# Substitutions in a minibinder against ribosomal protein uL22

The target is uL22, a protein of the large ribosomal subunit, from Blattabacterium.

Target sequence: MNFKEKTIVSGSLNRIRSSPRKIRLVVDIIRNKEIKNALDILKYSKKHRISISLRKLLISLLSNYKKKYMEDNIDEKSLCIKEIRVDQGKTLKRLRPVPQGRGHKIRKRSSNVVVTLGKRK

Starting binder, an 81-residue minibinder: SEEEEEYEERDARFVRRLQRMMERAERIVERLMERGNPKLARIAKRIFQRKLKKMFGRYLDIVDEEDEEEEEEEEEEEEDQ

Predicted structure:
Amino acid sequence: MNFKEKTIVSGSLNRIRSSPRKIRLVVDIIRNKEIKNALDILKYSKKHRISISLRKLLISLLSNYKKKYMEDNIDEKSLCIKEIRVDQGKTLKRLRPVPQGRGHKIRKRSSNVVVTLGKRK
Amino acid sequence: SEEEEEYEERDARFVRRLQRMMERAERIVERLMERGNPKLARIAKRIFQRKLKKMFGRYLDIVDEEDEEEEEEEEEEEEDQ
Repeated sequence: MNFKEKTIVSGSLNRIRSSPRKIRLVVDIIRNKEIKNALDILKYSKKHRISISLRKLLISLLSNYKKKYMEDNIDEKSLCIKEIRVDQGKTLKRLRPVPQGRGHKIRKRSSNVVVTLGKRK
Repeated sequence: SEEEEEYEERDARFVRRLQRMMERAERIVERLMERGNPKLARIAKRIFQRKLKKMFGRYLDIVDEEDEEEEEEEEEEEEDQ
């Protein structure tokens, strides 16, 4: 009777190569959606890497949920994205006024996406 | 930067517009079902889905183009040089 595992599965995508802007856009659209609706929405943009990756993650999480809870009555329509967030693996740029270089460079950031599925009610 | 913040505002506006359209489409389809015309409801649903797919795909293409045009991206230089 461990209540903290009975309604939640979680997973992540690490070091996503899509731009943070595109990742946030897709994430915001599917947040709080039923998993089936989210999968359909991701099909609308399936030529984009983030949509492909998120769709694969959601399918994996759905499979993990079924195995973890071994519930005979799992209604897939009641599973939704309870939380989805984008974390930045940000590398802070440090600029030193170096006389010969003066070349200031901006390091590109990487993104991680964390998804949690759970029952709505 | 200021330019990135303007993109975020535009993106948020697009997301809200898309969500409102999805909600409106759902209400229209439900109303057609309640008035006893499931054939029209199915047609309307198909039309809305096609439009949503086109809007979303087109907007993501624009985002890709703007990301490629972002200002000169420079490699980060080591600090002690």

The site is largely helical, with a hydrophobic patch (Leu25, Val26, Ile29) bordered by Arg21, Lys22, Tyr44, Lys47 and His48. Two binder helices lie against it. All structures and changes in binding described here are computed, not measured. Substitutions always refer to the binder, and each design is compared with the parent sequence, the best one up to that point.

## The hydrophobic patch and its neighbors

L18R+E79S probably gives a much worse binder, for which no reliable complex can be modelled. Binder Leu18 rests against target Ile29, whereas binder Glu79 is a loop residue without a stable partner. A charge placed against the hydrophobic patch is the likelier cause.

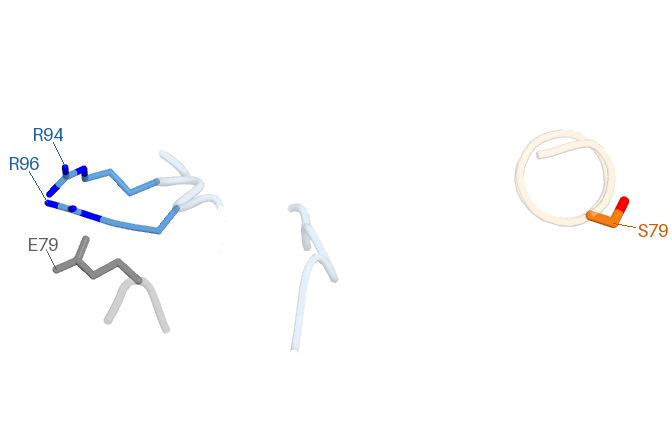
E79S, laid onto the parent pose, with target Arg94 and Arg96; in all close-ups the old side chain is gray, the new one orange and target residues blue. Dashes in these pictures mark polar contacts in a single prediction; the text follows the consensus of the predictions, so the two can differ.

Once M22Y+K53G is introduced, the predicted interaction strengthens. Binder Met22 only grazes target Lys33 and Ile41, but the broad tyrosine ring lies against Ile29 and Ile41. Binder Glu26 also gains a salt bridge to target Lys33 and contact with Asn37, and binder Gln19 hydrogen-bonds to the backbone of target Asp28. Gly53 gives up most of the lysine's contact with target Tyr44. This design becomes the parent sequence.

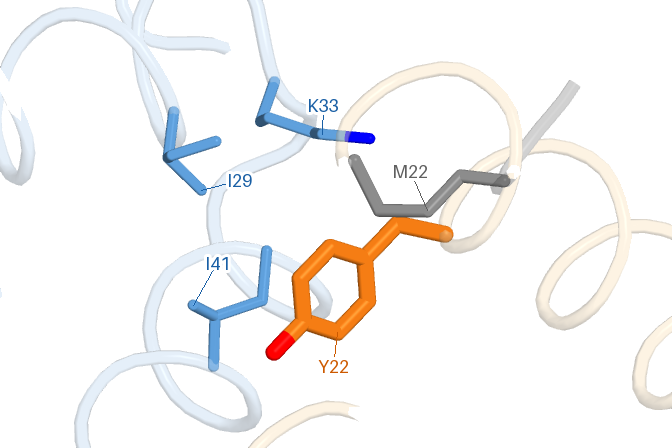
M22Y with target Ile29, Lys33 and Ile41.

The Y22W+F56Q variant loses a great deal of predicted strength against the parent. Trp22 keeps target Ile41 but loses Ile29. Gln56 hydrogen-bonds to target Ser45 but gives up the phenylalanine's contact with Val26, and the binder moves. Both substitutions plausibly leave the hydrophobic surface less well covered.

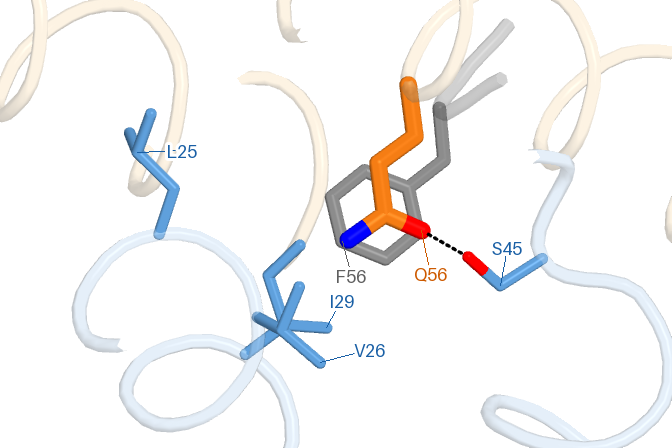
F56Q with target Leu25, Val26, Ile29 and Ser45.

L18W+Y22K+E26W yields a binder modelled as looser than the parent. Both tryptophans reach target Tyr44 in an altered pose, but Lys22 hardly meets Ile41 and leaves Ile29. The salt bridges from binder Glu26 to target Lys33 and from binder Lys45 to target Asp40 disappear. Added aromatic bulk apparently does not compensate.

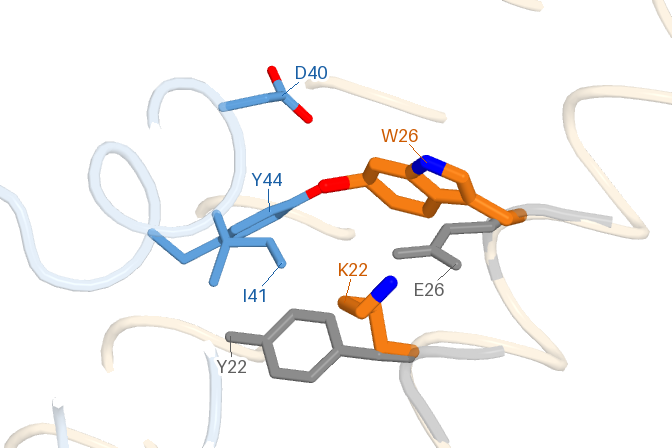
Y22K+E26W with target Asp40, Ile41 and Tyr44, the old binder laid onto the new pose.

## The polar edges and the middle of helix 1

Y7K+E30A likely makes the binder neither tighter nor looser. Lys7 lies against target Arg21 as the tyrosine does, though it brings a like charge. Ala30 removes a potential repulsion with target Glu34, along with contact with target Lys77. These effects may be small or may cancel.

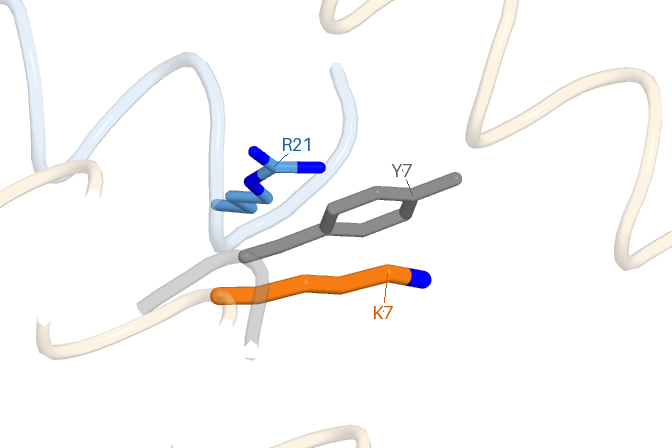
Y7K with target Arg21.

L18H+K45H is probably a neutral change. His18 retains target Ile29 and adds Ile41, while His45 trades the salt bridge to target Asp40 for a hydrogen bond to Asn37. The binder resettles, with its Tyr22 moving from target Ile29 toward Lys33. Position 18 thus seems to accept a moderately sized, mostly uncharged ring.

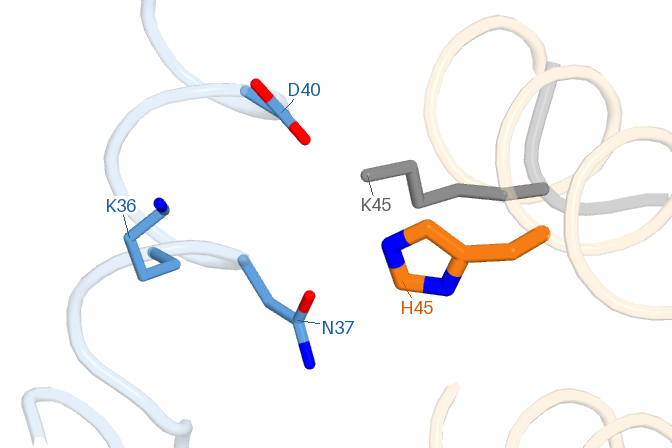
K45H with target Lys36, Asn37 and Asp40.

With Y22M+I62L in place, the computed interaction weakens. Met22 contacts target Lys33 and Ile41 but not Ile29, and binder Glu26 and Lys45 lose their salt bridges. Position 62 has no stable target contact with either side chain, which points to removal of the tyrosine as the cause.

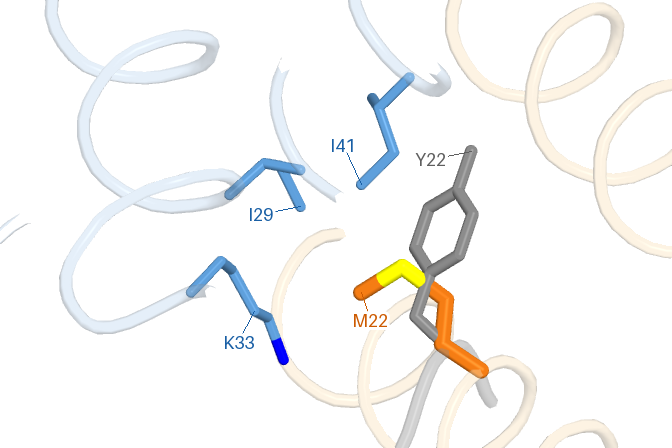
Y22M with target Ile29, Lys33 and Ile41.

## The surface from Lys33 to His48

The R46L+L60S variant keeps the predicted strength of the parent. Ser60 gives up the leucine's contacts with target Leu25 and Val26 but hydrogen-bonds to His48, and Leu46 settles against target Tyr44. As the binder adjusts, its Phe56 reaches target Leu25 and His48, perhaps filling in for the lost leucine.

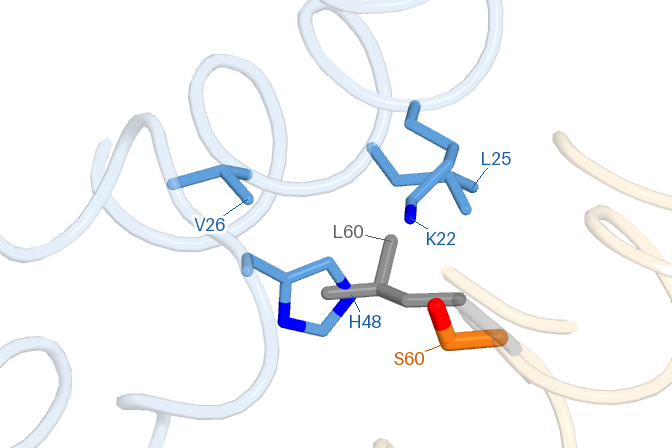
L60S with target Lys22, Leu25, Val26 and His48.

Y22T+E26D+E78R gives a binder expected to be looser than the parent. Thr22 and Asp26 appear too short to reach the target, so their contacts with its Ile29, Ile41, Lys33 and Asn37 vanish. Keeping the negative charge at position 26 does not preserve the salt bridge. Arg78, in a loop, only brushes target Arg96.

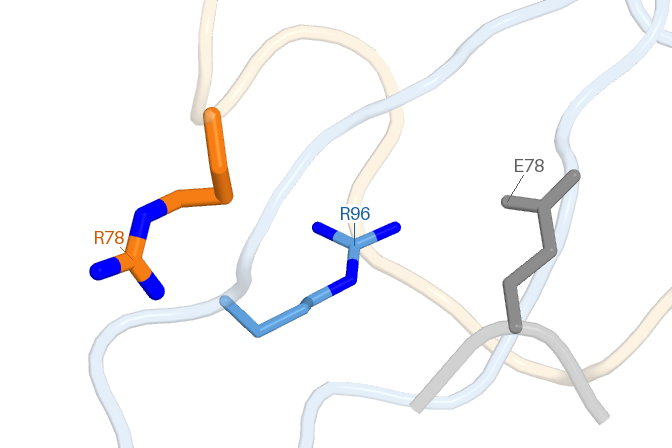
E78R with target Arg96, the old binder laid onto the new pose.

Y7R+G53I likely loosens the binder. Arg7 places a like charge beside target Arg21, although lysine there is tolerated in Y7K+E30A. Ile53 gains contact with target Tyr44, but binder Tyr22 loses target Ile29 and binder Glu26 loses Lys33 and Asn37. The branched side chain may hinder the close approach that glycine allows.

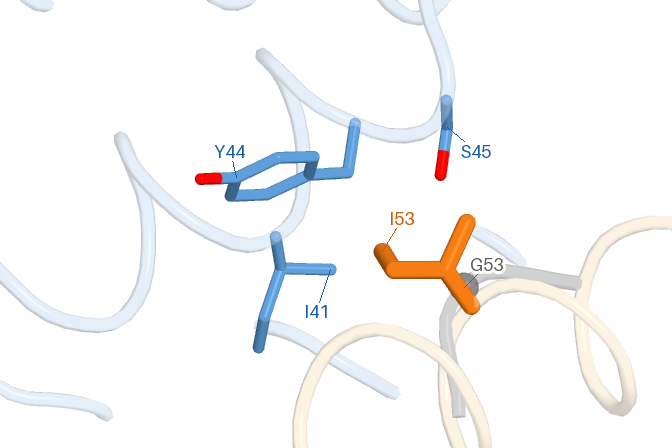
G53I with target Ile41, Tyr44 and Ser45.

Q19N+Q49L probably leaves affinity unchanged. Asn19 hydrogen-bonds to target Lys33 in place of the Asp28 backbone. Leu49 lies against target Asn37, Asp40 and Ile41, whereas the glutamine meets Asp40 and Tyr44. Binder Tyr22 leaves target Ile29 for Lys33 and a hydrogen bond to Asn37, while binder Glu26 loses both of those partners. The exchange appears to be even.

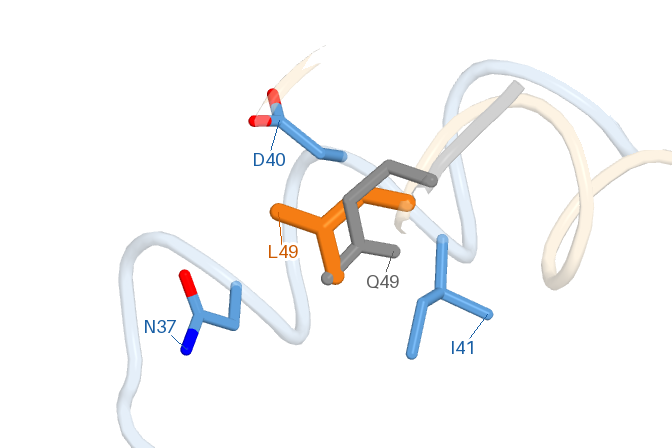
Q49L with target Asn37, Asp40 and Ile41, the old binder laid onto the new pose.

## The Arg21 edge and the central contacts

Once D11E+Y22H+E66R is introduced, the modelled interaction weakens sharply. Binder Asp11 and Glu66 both form salt bridges with target Arg21, and neither replacement does, even though Glu11 is still acidic. His22 keeps target Ile41 and hydrogen-bonds to Tyr44 but loses Ile29. Leaving Arg21 without its acidic partners probably adds to the cost of replacing the tyrosine.

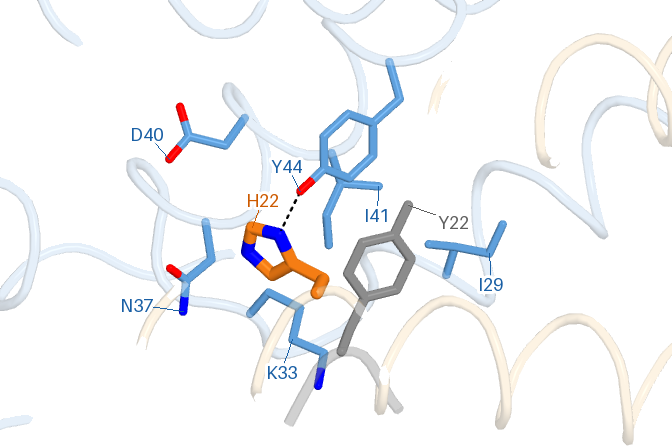
Y22H with target Ile29, Lys33, Asn37, Asp40, Ile41 and Tyr44.

The E23I+K45F+L60F variant matches the parent in predicted strength. Phe60 retains target Leu25, Val26 and His48 and extends to Lys22, Ser45 and Ile50. However, Phe45 cannot form the salt bridge to target Asp40, Ile23 has no stable partner, and binder Val15 and Tyr22 slip off target Ile29. These losses may offset the larger footprint at position 60.

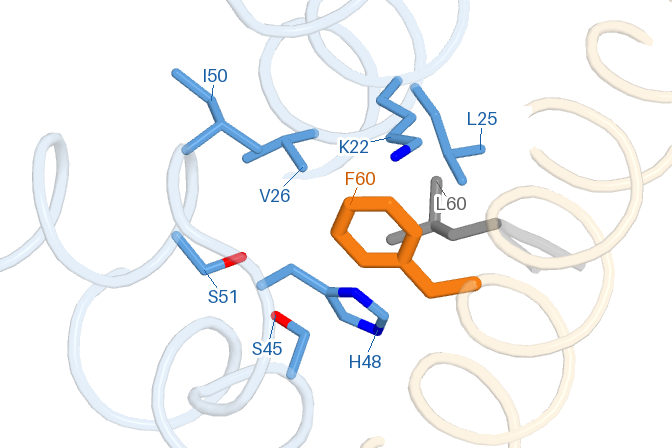
L60F with target Lys22, Leu25, Val26, Ser45, His48, Ile50 and Ser51.

Y22M+E78K produces a binder computed to be looser than the parent. Met22 again meets target Lys33 and Ile41 without reaching Ile29, and the salt bridge from binder Lys45 to target Asp40 breaks. Binder Glu78 has only marginal contact with the target to begin with, so its replacement probably matters less.

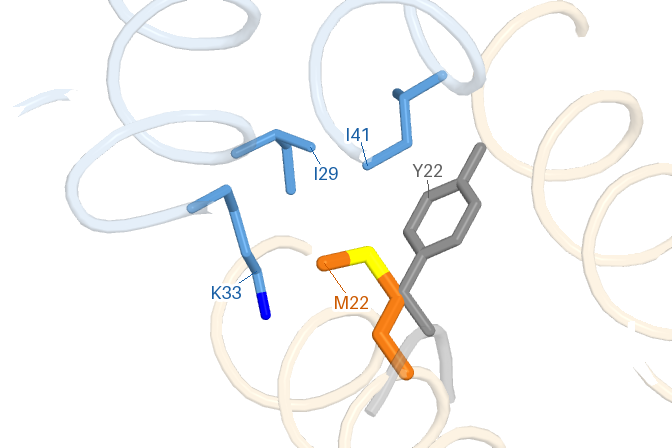
Y22M with target Ile29, Lys33 and Ile41.

Y22M+M33K likely makes the binder looser as well. Binder position 33 has no stable target contact before or after, and Met22 again misses target Ile29. The same decline alongside different, largely non-contacting substitutions argues that the tyrosine itself matters, perhaps because its rigid ring covers the surface better than a flexible chain.

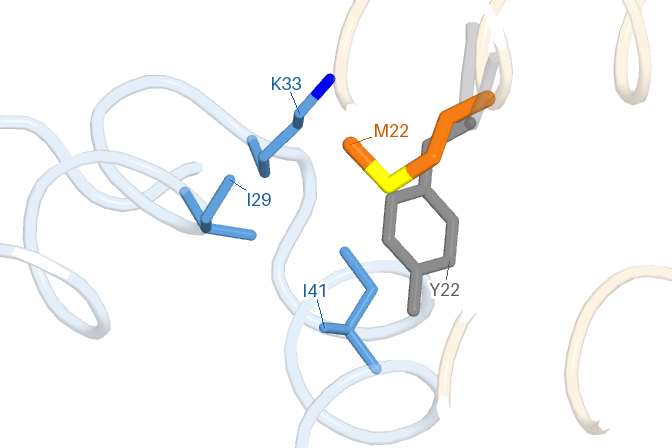
Y22M with target Ile29, Lys33 and Ile41.

## Helix 2 around position 56

E26L+F56P is probably a far worse binder, and no dependable pose is obtained. Leu26 cannot form the salt bridge to target Lys33. Proline removes the ring that lies against target Val26 and Ile29 and, lacking a backbone amide hydrogen, may also distort helix 2.

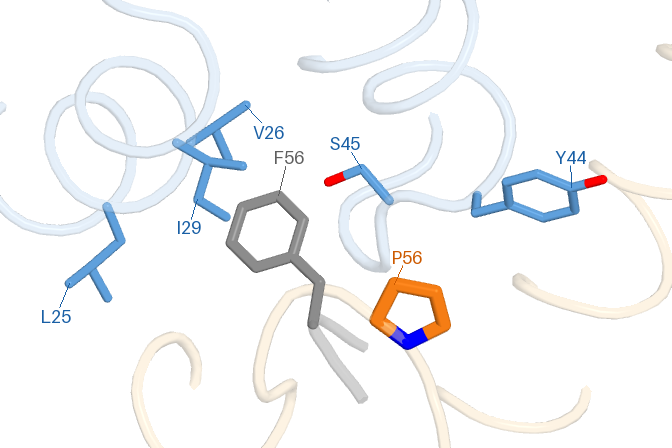
F56P with target Leu25, Val26, Ile29, Tyr44 and Ser45.

Once Q49L+F56L+G57S is introduced, the predicted interaction strengthens. Leu49 contacts target Asn37, Asp40 and Ile41, and binder Tyr22 turns from target Ile29 to hydrogen-bond with Asn37 as binder Glu26 disengages. Leu56 touches the hydrophobic patch only lightly. Unlike glycine, Ser57 rests against target Ser45 and hydrogen-bonds to His48 through both backbone and side chain. The Leu49 arrangement also occurs in the neutral Q19N+Q49L design, so Ser57 is a plausible source of the gain, but no variant isolates it. These substitutions are retained.

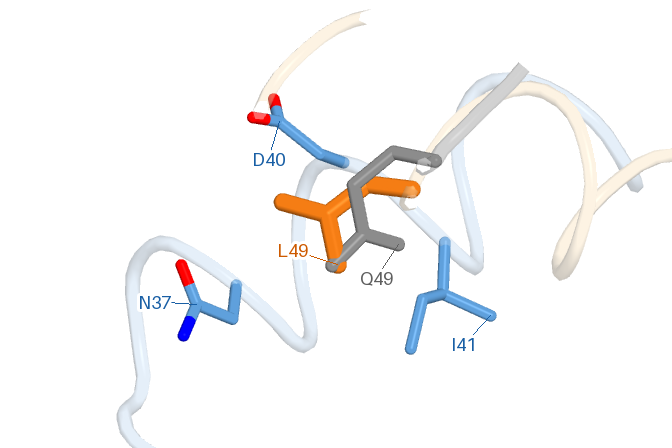
Q49L with target Asn37, Asp40 and Ile41, the old binder laid onto the new pose.

## What the target favors

The best design overall carries M22Y+Q49L+K53G+F56L+G57S. It is predicted to bind far better than the starting binder, with a confidently modelled interface.

Final sequence: SEEEEEYEERDARFVRRLQRMYERAERIVERLMERGNPKLARIAKRIFLRKLGKMLSRYLDIVDEEDEEEEEEEEEEEEDQ

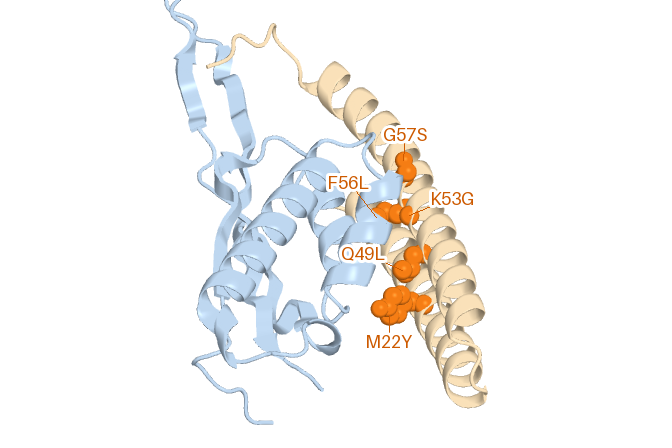
The final complex, with the target pale blue, the binder pale orange and side chains that differ from the start shown as orange spheres.

The predictions most clearly favor tyrosine at binder position 22, where it covers target Ile41 and either reaches Ile29 or hydrogen-bonds to Asn37. Every design that replaces it, with Met, Trp, Lys, Thr or His, fares worse. Nonpolar binder residues complete the core: Val15 and Leu18 on target Ile29, Leu49 and Leu52 on Ile41, and Tyr59 and Leu60 on Leu25. Position 60 also tolerates serine or phenylalanine in the combinations examined.

Around this core, the models favor a small hydrogen-bonding residue at binder position 57, facing target His48, and acidic residues opposite the target's basic rim. Binder Asp11 and Glu66 pair with target Arg21, Asp64 with Lys22, and Asp61 with Lys47.

The choices to avoid, each inferred from combined substitutions, are arginine at binder position 18, glutamine or proline at 56, a branched side chain at 53, and loss of the acidic partners of target Arg21.